A leucine with another leucine beside it forms a greasy patch on one helix of the target, a DUF3718 domain-containing protein from Thalassotalea. Lysines and arginines lie around this patch, which an 88-residue helical minibinder covers. All structures and binding outcomes here come from a predictive model, and none has been measured experimentally.

Target sequence: MKTLLLTLSLTTTGFLTLLTNHVQATPMDSYLEKSLIAVCKSTMKGNLLNFSRTLKYYHLTDKTIANGLVCNGSEVTEFARKHGAYKIANRLDKHLHSSTSITDIAAVNKMSITFKE

Starting binder: SEREEILEEFEKIFDKAEENIEEYLDNGKAEEALMELIKLMRKLLADDEGDQEVLDKYAKEVESGKLSDKQKKSIAENLYEVYEDIKQ

Co-folded model of the target and the binder:
């Protein structure tokens, strides 16, 4: 009952509409790629507040990241664990396979990025 | 424990501000509440230098007196999300 300030992240849906058709070969937008690389890098660092600030800066949600992001070949939650970022991994685990209808497509459409660690 | 007391105080301050959000924003109380929440979060994240740097930036922004209502709410939400993650 103390969540009046937390209601808003469920409304961000426009990102995935362009990914519907035969999208595996479609080049990722450069701004999106930059933002996802920043998220992967912040995940490696393992600082919760820095991670949260990174997501808000790029207007990304935990749900989208947890269910859709692949960093250097690993799903982001696994990537966090590989780097000892257990607080980040635990946070992302809470959003895995969320059943809300507006975000149910995240498990099917992965956003894979590669960068130099 | 001291950690549990800090967590309880954080929730108490946050809940009071949320319940009275219009008054807090209209009367300059939101900045005061944010500074207290930042102070508690410094204690909860004391061993994390990267997070201390973010808290320092938030404190400077709040102290500037130049934040919009939306920006103040954004800082509060970020602090609360982290509070929820470390409470578990």
């Amino acid at each position: 009952m103390k969540t009046l300030l937390l209601t808003l992240s469920l409304t961000t849906t426009g990102f995935l509409t362009l990914l519907t058709n035969h999208v595996q070969a479609t080049p990722m937008d450069s701004y999106l790629e930059k933002s996802l690389i920043a998220v992967c890098k912040s995940t490696m660092k393992g600082n919760l507040l820095n991670f949260s600030r990174t997501l808000k800066y790029y207007h990304l949600t935990d749900k989208t990241i947890a269910n859709g992001l692949v960093c250097n070949g690993s799903e982001v939650t696994e990537f966090a664990r590989k780097h000892g970022a257990y607080k980040i991994a635990n946070r992302l685990d809470k959003h895995l396979h969320s059943s809300t209808s507006i975000t149910d497509i995240a498990a099917v459409n992965k956003m894979s990025i590669t960068f130099k660690e | 424990s001291e950690r549990e007391e800090i967590l309880e105080e954080f929730e108490k301050i946050f809940d009071k501000a949320e319940e009275n959000i219009e008054e807090y924003l209209d009367n300059g109380k939101a900045e005061e509440a944010l500074m207290e929440l930042i102070k508690l979060m410094r204690k909860l994240l004391a061993d994390d230098e990267g997070d201390q740097e973010v808290l320092d930036k938030y404190a400077k922004e709040v102290e500037s007196g130049k934040l919009s209502d939306k920006q103040k709410k954004s800082i509060a939400e970020n602090l609360y999300e982290v509070y929820e993650d470390i409470k578990q």

That leucine is the target's L49, contacted at the start by the binder's D51, V54, L55, Y58 and V82. Around it, the binder's E61, E81 and D85 form salt bridges with the target's R53, with K56 and R91, and with R91 and K94, respectively. Each mutant is compared with the parent sequence, meaning the best design so far.

## Tyrosine 80

Y80I, in the binder's fourth helix, leaves the ranking about the same. Neither side chain makes steady contact with the target, which probably explains the indifference. The parent sequence keeps Y80.

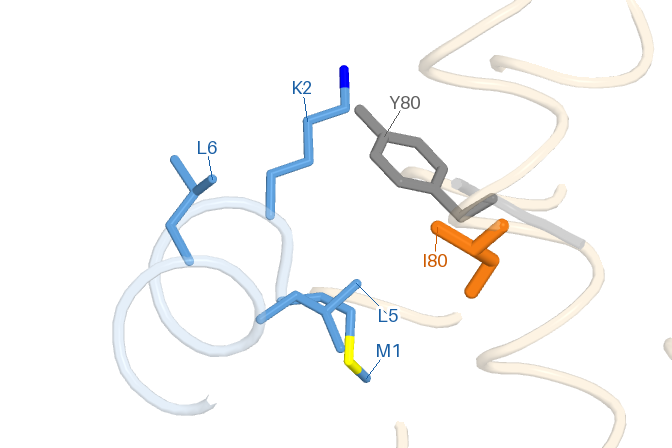
Y80I is shown with target residues M1, K2, L5 and L6, with the old side chain in gray, the new one in orange and the target's residues in blue. The close-ups each come from a single predicted structure, whose polar contacts are dashed; the text goes by what most predictions agree on, which may be fewer bonds.

## Leucine 55

The L55F mutant ranks lower and is dropped. In the binder's third helix, L55 rests against the target's L49, but with phenylalanine the model cannot place the binder reliably. The ring is hydrophobic too, so its shape may be the problem.

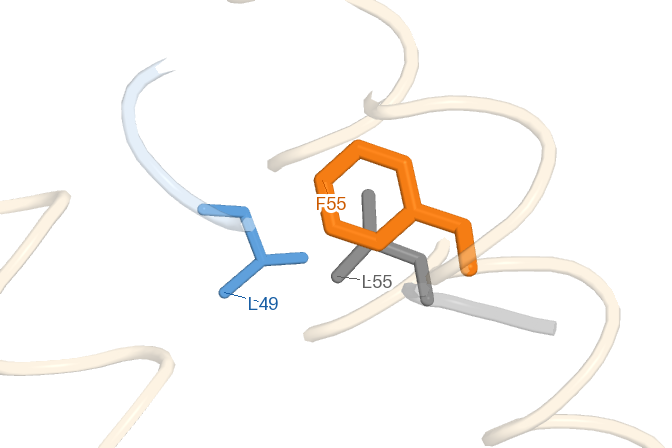
L55F is shown with the target's L49.

## Glutamate 81

With E81D, the binder is predicted to bind far better. Glutamate in the fourth helix forms salt bridges with the target's K56 and R91. Aspartate, one carbon shorter, keeps the R91 bridge, lies against K56 and adds a hydrogen bond to S52, although it sits near the target's like-charged D62.

Elsewhere, the binder's N78 gains contact with the target's R53, while the binder's D85 loses its R91 bridge. The shorter acid may let the helix settle more snugly. This mutant becomes the parent sequence.

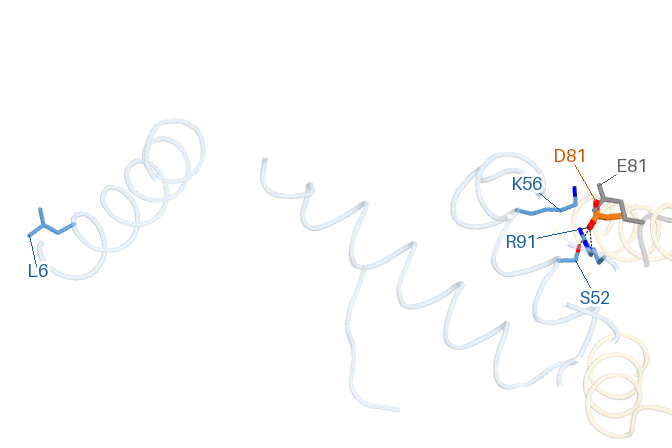
E81D is shown with the target's S52, K56 and R91.

## Positions 48, 57, 58 and 81

Combining D48N, K57F, Y58F and D81E ranks far lower, so the mutant is discarded. No dependable pose emerges. The changes remove a negative charge beside the target's N47, put phenylalanines near R53 and restore the longer acid. That reversal is a likely contributor, given the previous mutant, but the other changes may also matter.

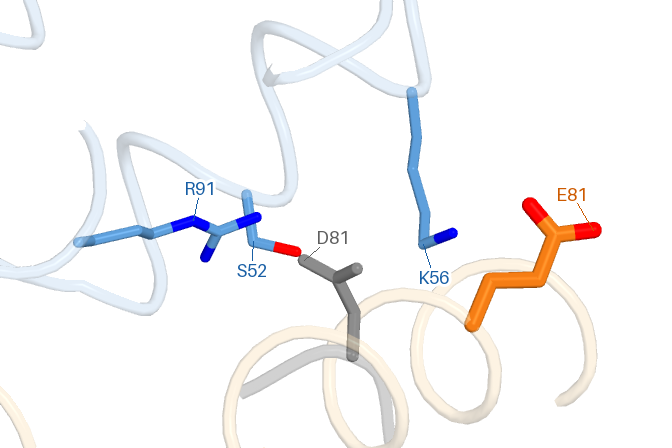
D81E, overlaid on the parent's pose, is shown with the target's S52, K56 and R91.

## Aspartate 48 and lysine 57

D48T with K57Y is predicted to bind far worse. The binder's loop residue D48 lies against the target's N47, whereas threonine only grazes G46, N47 and K87. Tyrosine removes a positive charge near the target's R53 but finds no lasting contact. Losing an acid beside a basic surface may outweigh that relief, though the changes are not separated. Neither is kept.

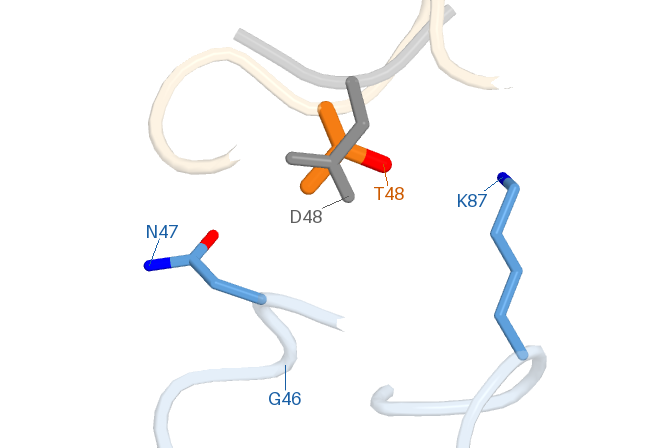
D48T is shown with the target's G46, N47 and K87.

## Positions 45, 54, 78 and 85

A mutant carrying L45K, V54L, N78H and D85V ranks far below the parent sequence and is set aside. Its placement is uncertain. It puts a charge and a larger side chain beside the target's L49, replaces an asparagine that hydrogen-bonds to S52 and nearby backbone, and removes the acid paired with K94. Any of these could contribute.

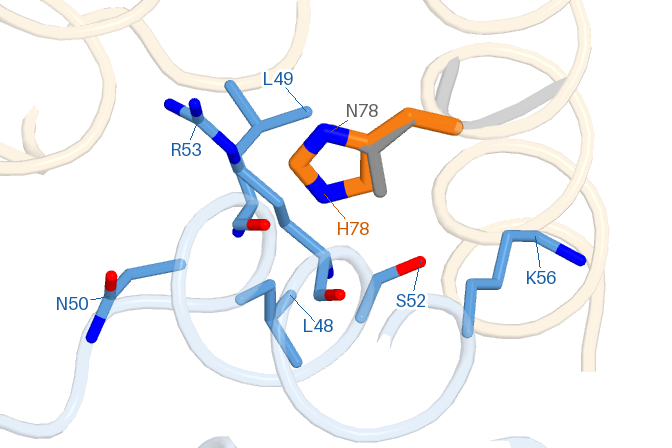
N78H, overlaid on the parent's pose, is shown with the target's L49, S52, R53 and K56.

## Positions 50, 77, 81 and 85

Together, G50Y, E77Y, D81I and D85R are predicted to bind far worse, and no reliable complex results. The binder's G50 and E77 only brush the target, but D81 and D85 pair with the target's R91 and K94. Removing three acids and adding an arginine plausibly clashes with this positive surface. The parent sequence stays.

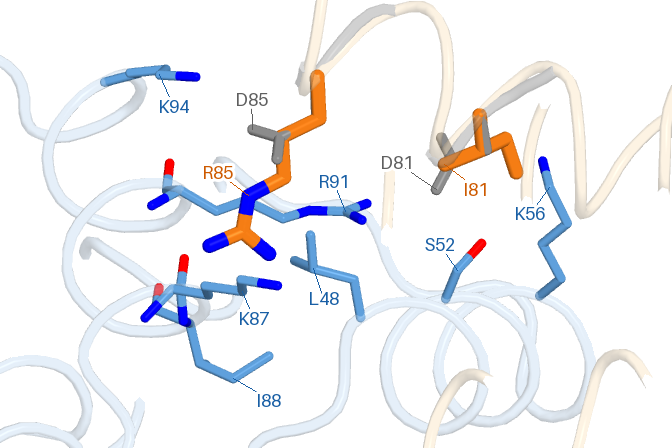
D85R and D81I, overlaid on the parent's pose, are shown with the target's S52, K56, R91 and K94.

## Positions 51, 55, 78 and 86

The combination of D51E, L55E, N78D and I86V ranks far lower and is not retained. The model finds no convincing pose. In the parent sequence, D51 hydrogen-bonds to the backbone of the target's L48 and L49, a geometry that a longer acid may miss. The new charges at binder positions 55 and 78 would also border the greasy L49, where they could be costly to bury.

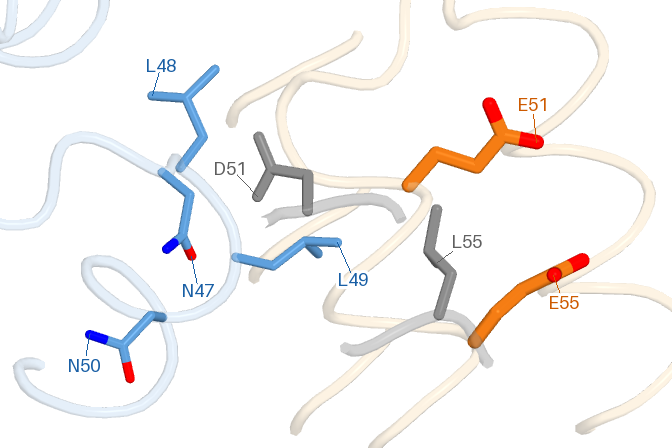
D51E and L55E, overlaid on the parent's pose, are shown with the target's N47, L48, L49 and N50.

## Methionine at 55

L55M is predicted to bind worse, so leucine stays. Both side chains touch the target's L49, and the contacts alone do not explain the loss. Taken with L55F, the result suggests that leucine's branched shape fits especially well.

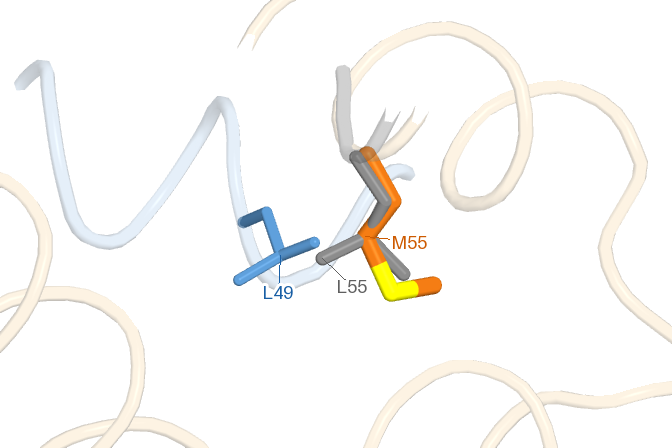
L55M is shown with the target's L49.

## Glutamine 88

Q88I ranks level with the parent sequence. At the binder's C-terminus, glutamine skims the target's K94, while isoleucine leans against it. Extra contact at this probably flexible end seems to count for little, and the change is not adopted.

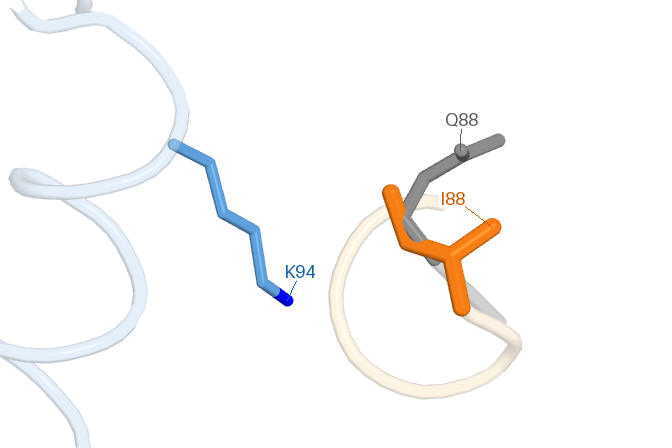
Q88I is shown with the target's K94.

## Lysine at 45

On its own, L45K ranks far lower and is rejected. L45, in the binder's second helix, touches the target's L49, and with lysine the pose becomes unreliable. A positive charge probably suits neither the leucine patch nor the target's nearby K87. This change could by itself account for the earlier loss that included it.

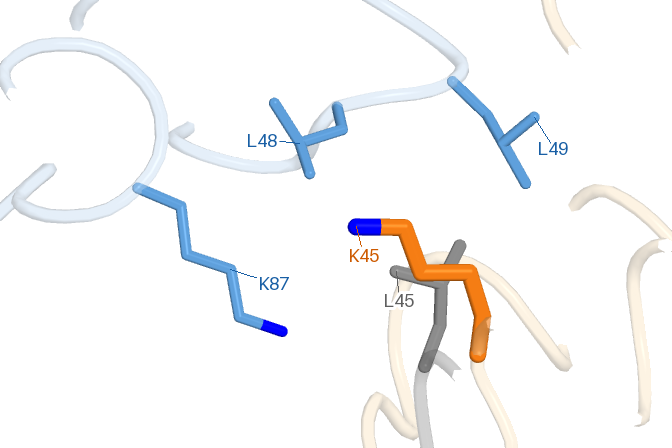
L45K, overlaid on the parent's pose, is shown with the target's L48, L49 and K87.

## Positions 50, 51, 86 and 88

Predicted binding is far worse with G50V, D51H, I86N and Q88N, and none is carried forward. No trustworthy pose is available. Of the replaced residues, only D51 makes substantial contact, so losing its hydrogen bonds to the target's L48 and L49 backbone is a reasonable suspect. Replacing glycine could also strain the start of the binder's third helix.

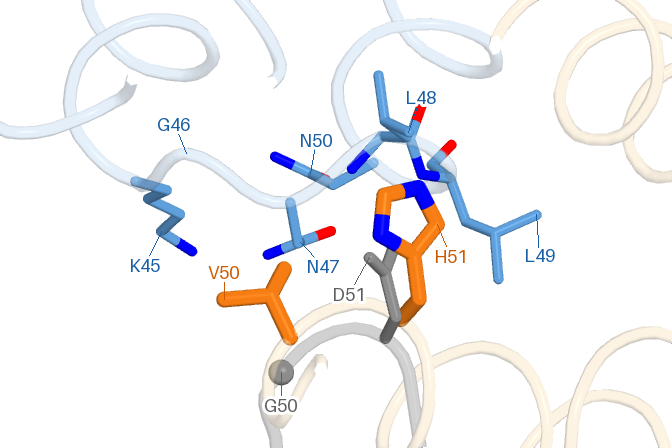
D51H and G50V, overlaid on the parent's pose, are shown with the target's N47, L48, L49 and N50.

## Leucines 45 and 55

Pairing L45F with L55F ranks far lower, leaving the parent sequence in place. Both leucines touch the target's L49, and the mutant has no well-defined pose. Two rings may crowd that spot. Since L55F already ranks lower alone, this says little about L45F by itself.

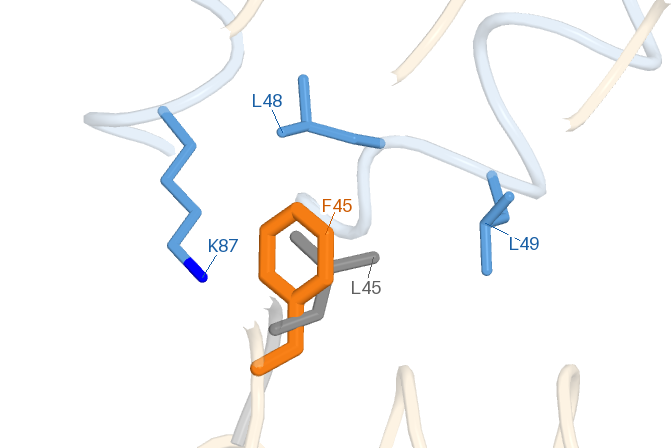
L45F, overlaid on the parent's pose, is shown with the target's L48, L49 and K87.

## Alanine at 45

The L45A mutant is predicted to bind far worse and is discarded. Alanine does not steadily reach the target's L49. The binder's D81 also loses its hydrogen bond to the target's S52, and new salt bridges to K56 and R91 do not compensate. Position 45 appears to need hydrophobic bulk.

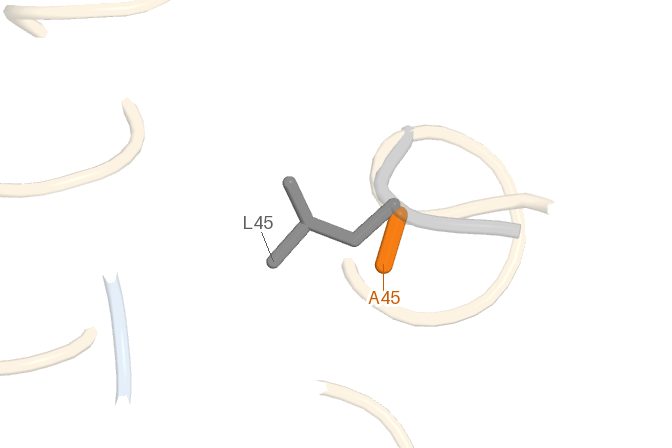
L45A is shown with the old binder laid onto the new pose and no target residue close enough to draw.

## Asparagines 27 and 78

N27T with N78V ranks higher. Position 27, in the binder's first helix, makes no steady target contact either way. At 78, valine gives up asparagine's hydrogen bonds to the target's S52 and the L49 and R53 backbone, but still rests on R53. The binder's D81 gains a salt bridge with K56.

A small hydrophobic group may suit the carbon-rich stem of R53. N78V is thus the likelier cause, though it is not tested alone. Both changes enter the parent sequence.

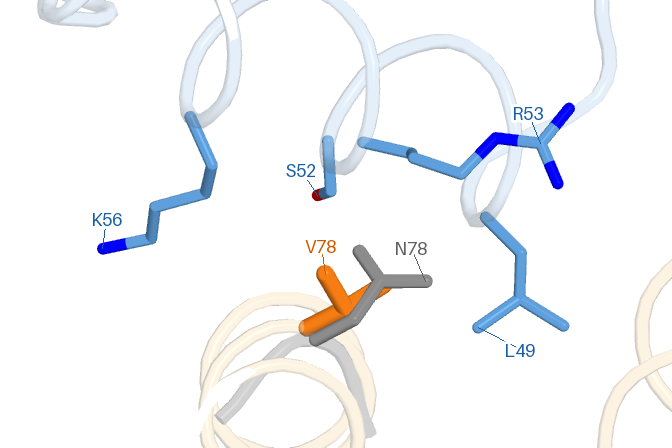
N78V is shown with the target's L49, S52, R53 and K56.

## Positions 45, 74, 85 and 86

The mutant with L45F, S74L, D85E and I86L is predicted to bind better. F45 touches both L48 and L49 of the target, where leucine touched L49. L74 reaches the target's K56, which serine did not. E85 retains the K94 salt bridge and adds contact with L48, while position 86 still only grazes L48. The binder's D51 also takes over from its D47 in pairing with the target's K87.

Fuller coverage of the leucine patch is a plausible explanation, but no single change can be credited. All four join the parent sequence.

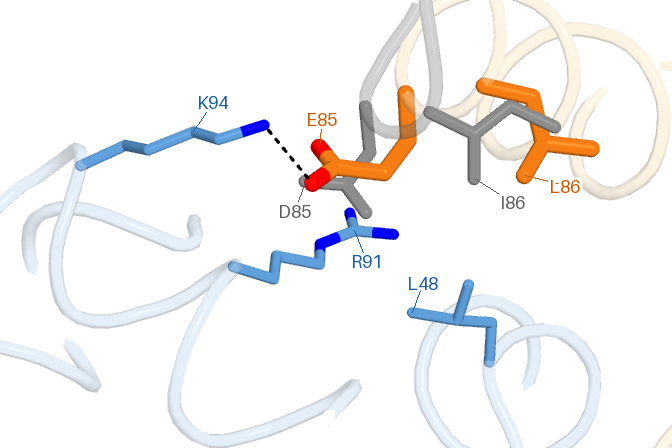
D85E and I86L are shown with the target's L48, R91 and K94.

## Positions 51, 58, 81 and 88

D51N, Y58F, D81H and Q88L together rank far lower and are dropped. The binder cannot be placed with confidence. It loses the acids paired with the target's K87, K56 and R91, along with the groups that hydrogen-bond from position 58 to the L49 backbone and from 88 to K94. These losses may add up.

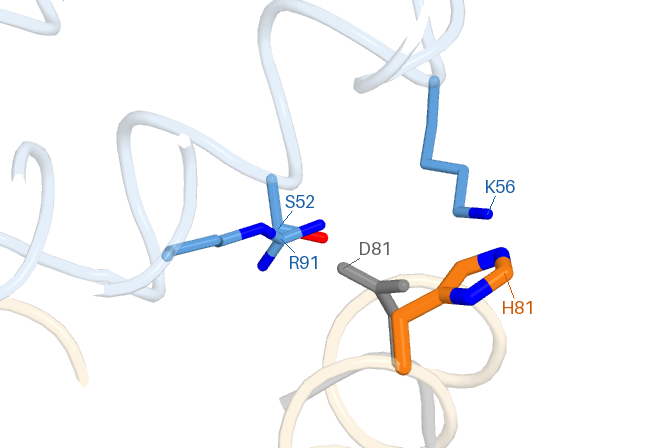
D81H, overlaid on the parent's pose, is shown with the target's S52, K56 and R91.

## What the target wants

The best design carries N27T, L45F, S74L, N78V, E81D, D85E and I86L. It ranks far above the start, and its predicted interface is confident.

Final binder: SEREEILEEFEKIFDKAEENIEEYLDTGKAEEALMELIKLMRKLFADDEGDQEVLDKYAKEVESGKLSDKQKKLIAEVLYDVYEELKQ

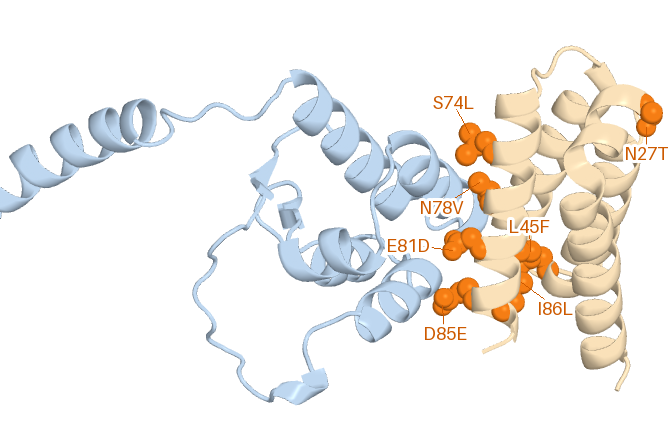
The final complex is shown with the target in pale blue, the binder in pale orange and side chains that differ from the start as orange spheres.

The predictions favor a closely fitted hydrophobic cover for the target's L48 and L49. That means a large nonpolar residue at binder position 45 and leucine at 55, supported by V54, Y58, V78 and V82. Phenylalanine at 45 and valine at 78 belong to the best design, though neither is tested alone.

Around this core, the predictions favor acids facing the target's basic residues. The clearest case is the short aspartate at binder position 81, which reaches the target's S52, K56 and R91. The binder's D48 and D51 pair with K87, E61 with R53, and E85 with K94, while D51 also holds the backbone of the leucine patch.

The changes to avoid, by these predictions, are lysine or alanine at 45 and phenylalanine or methionine at 55. Stripping away the surrounding acids also looks unfavorable, although that evidence comes from combined changes.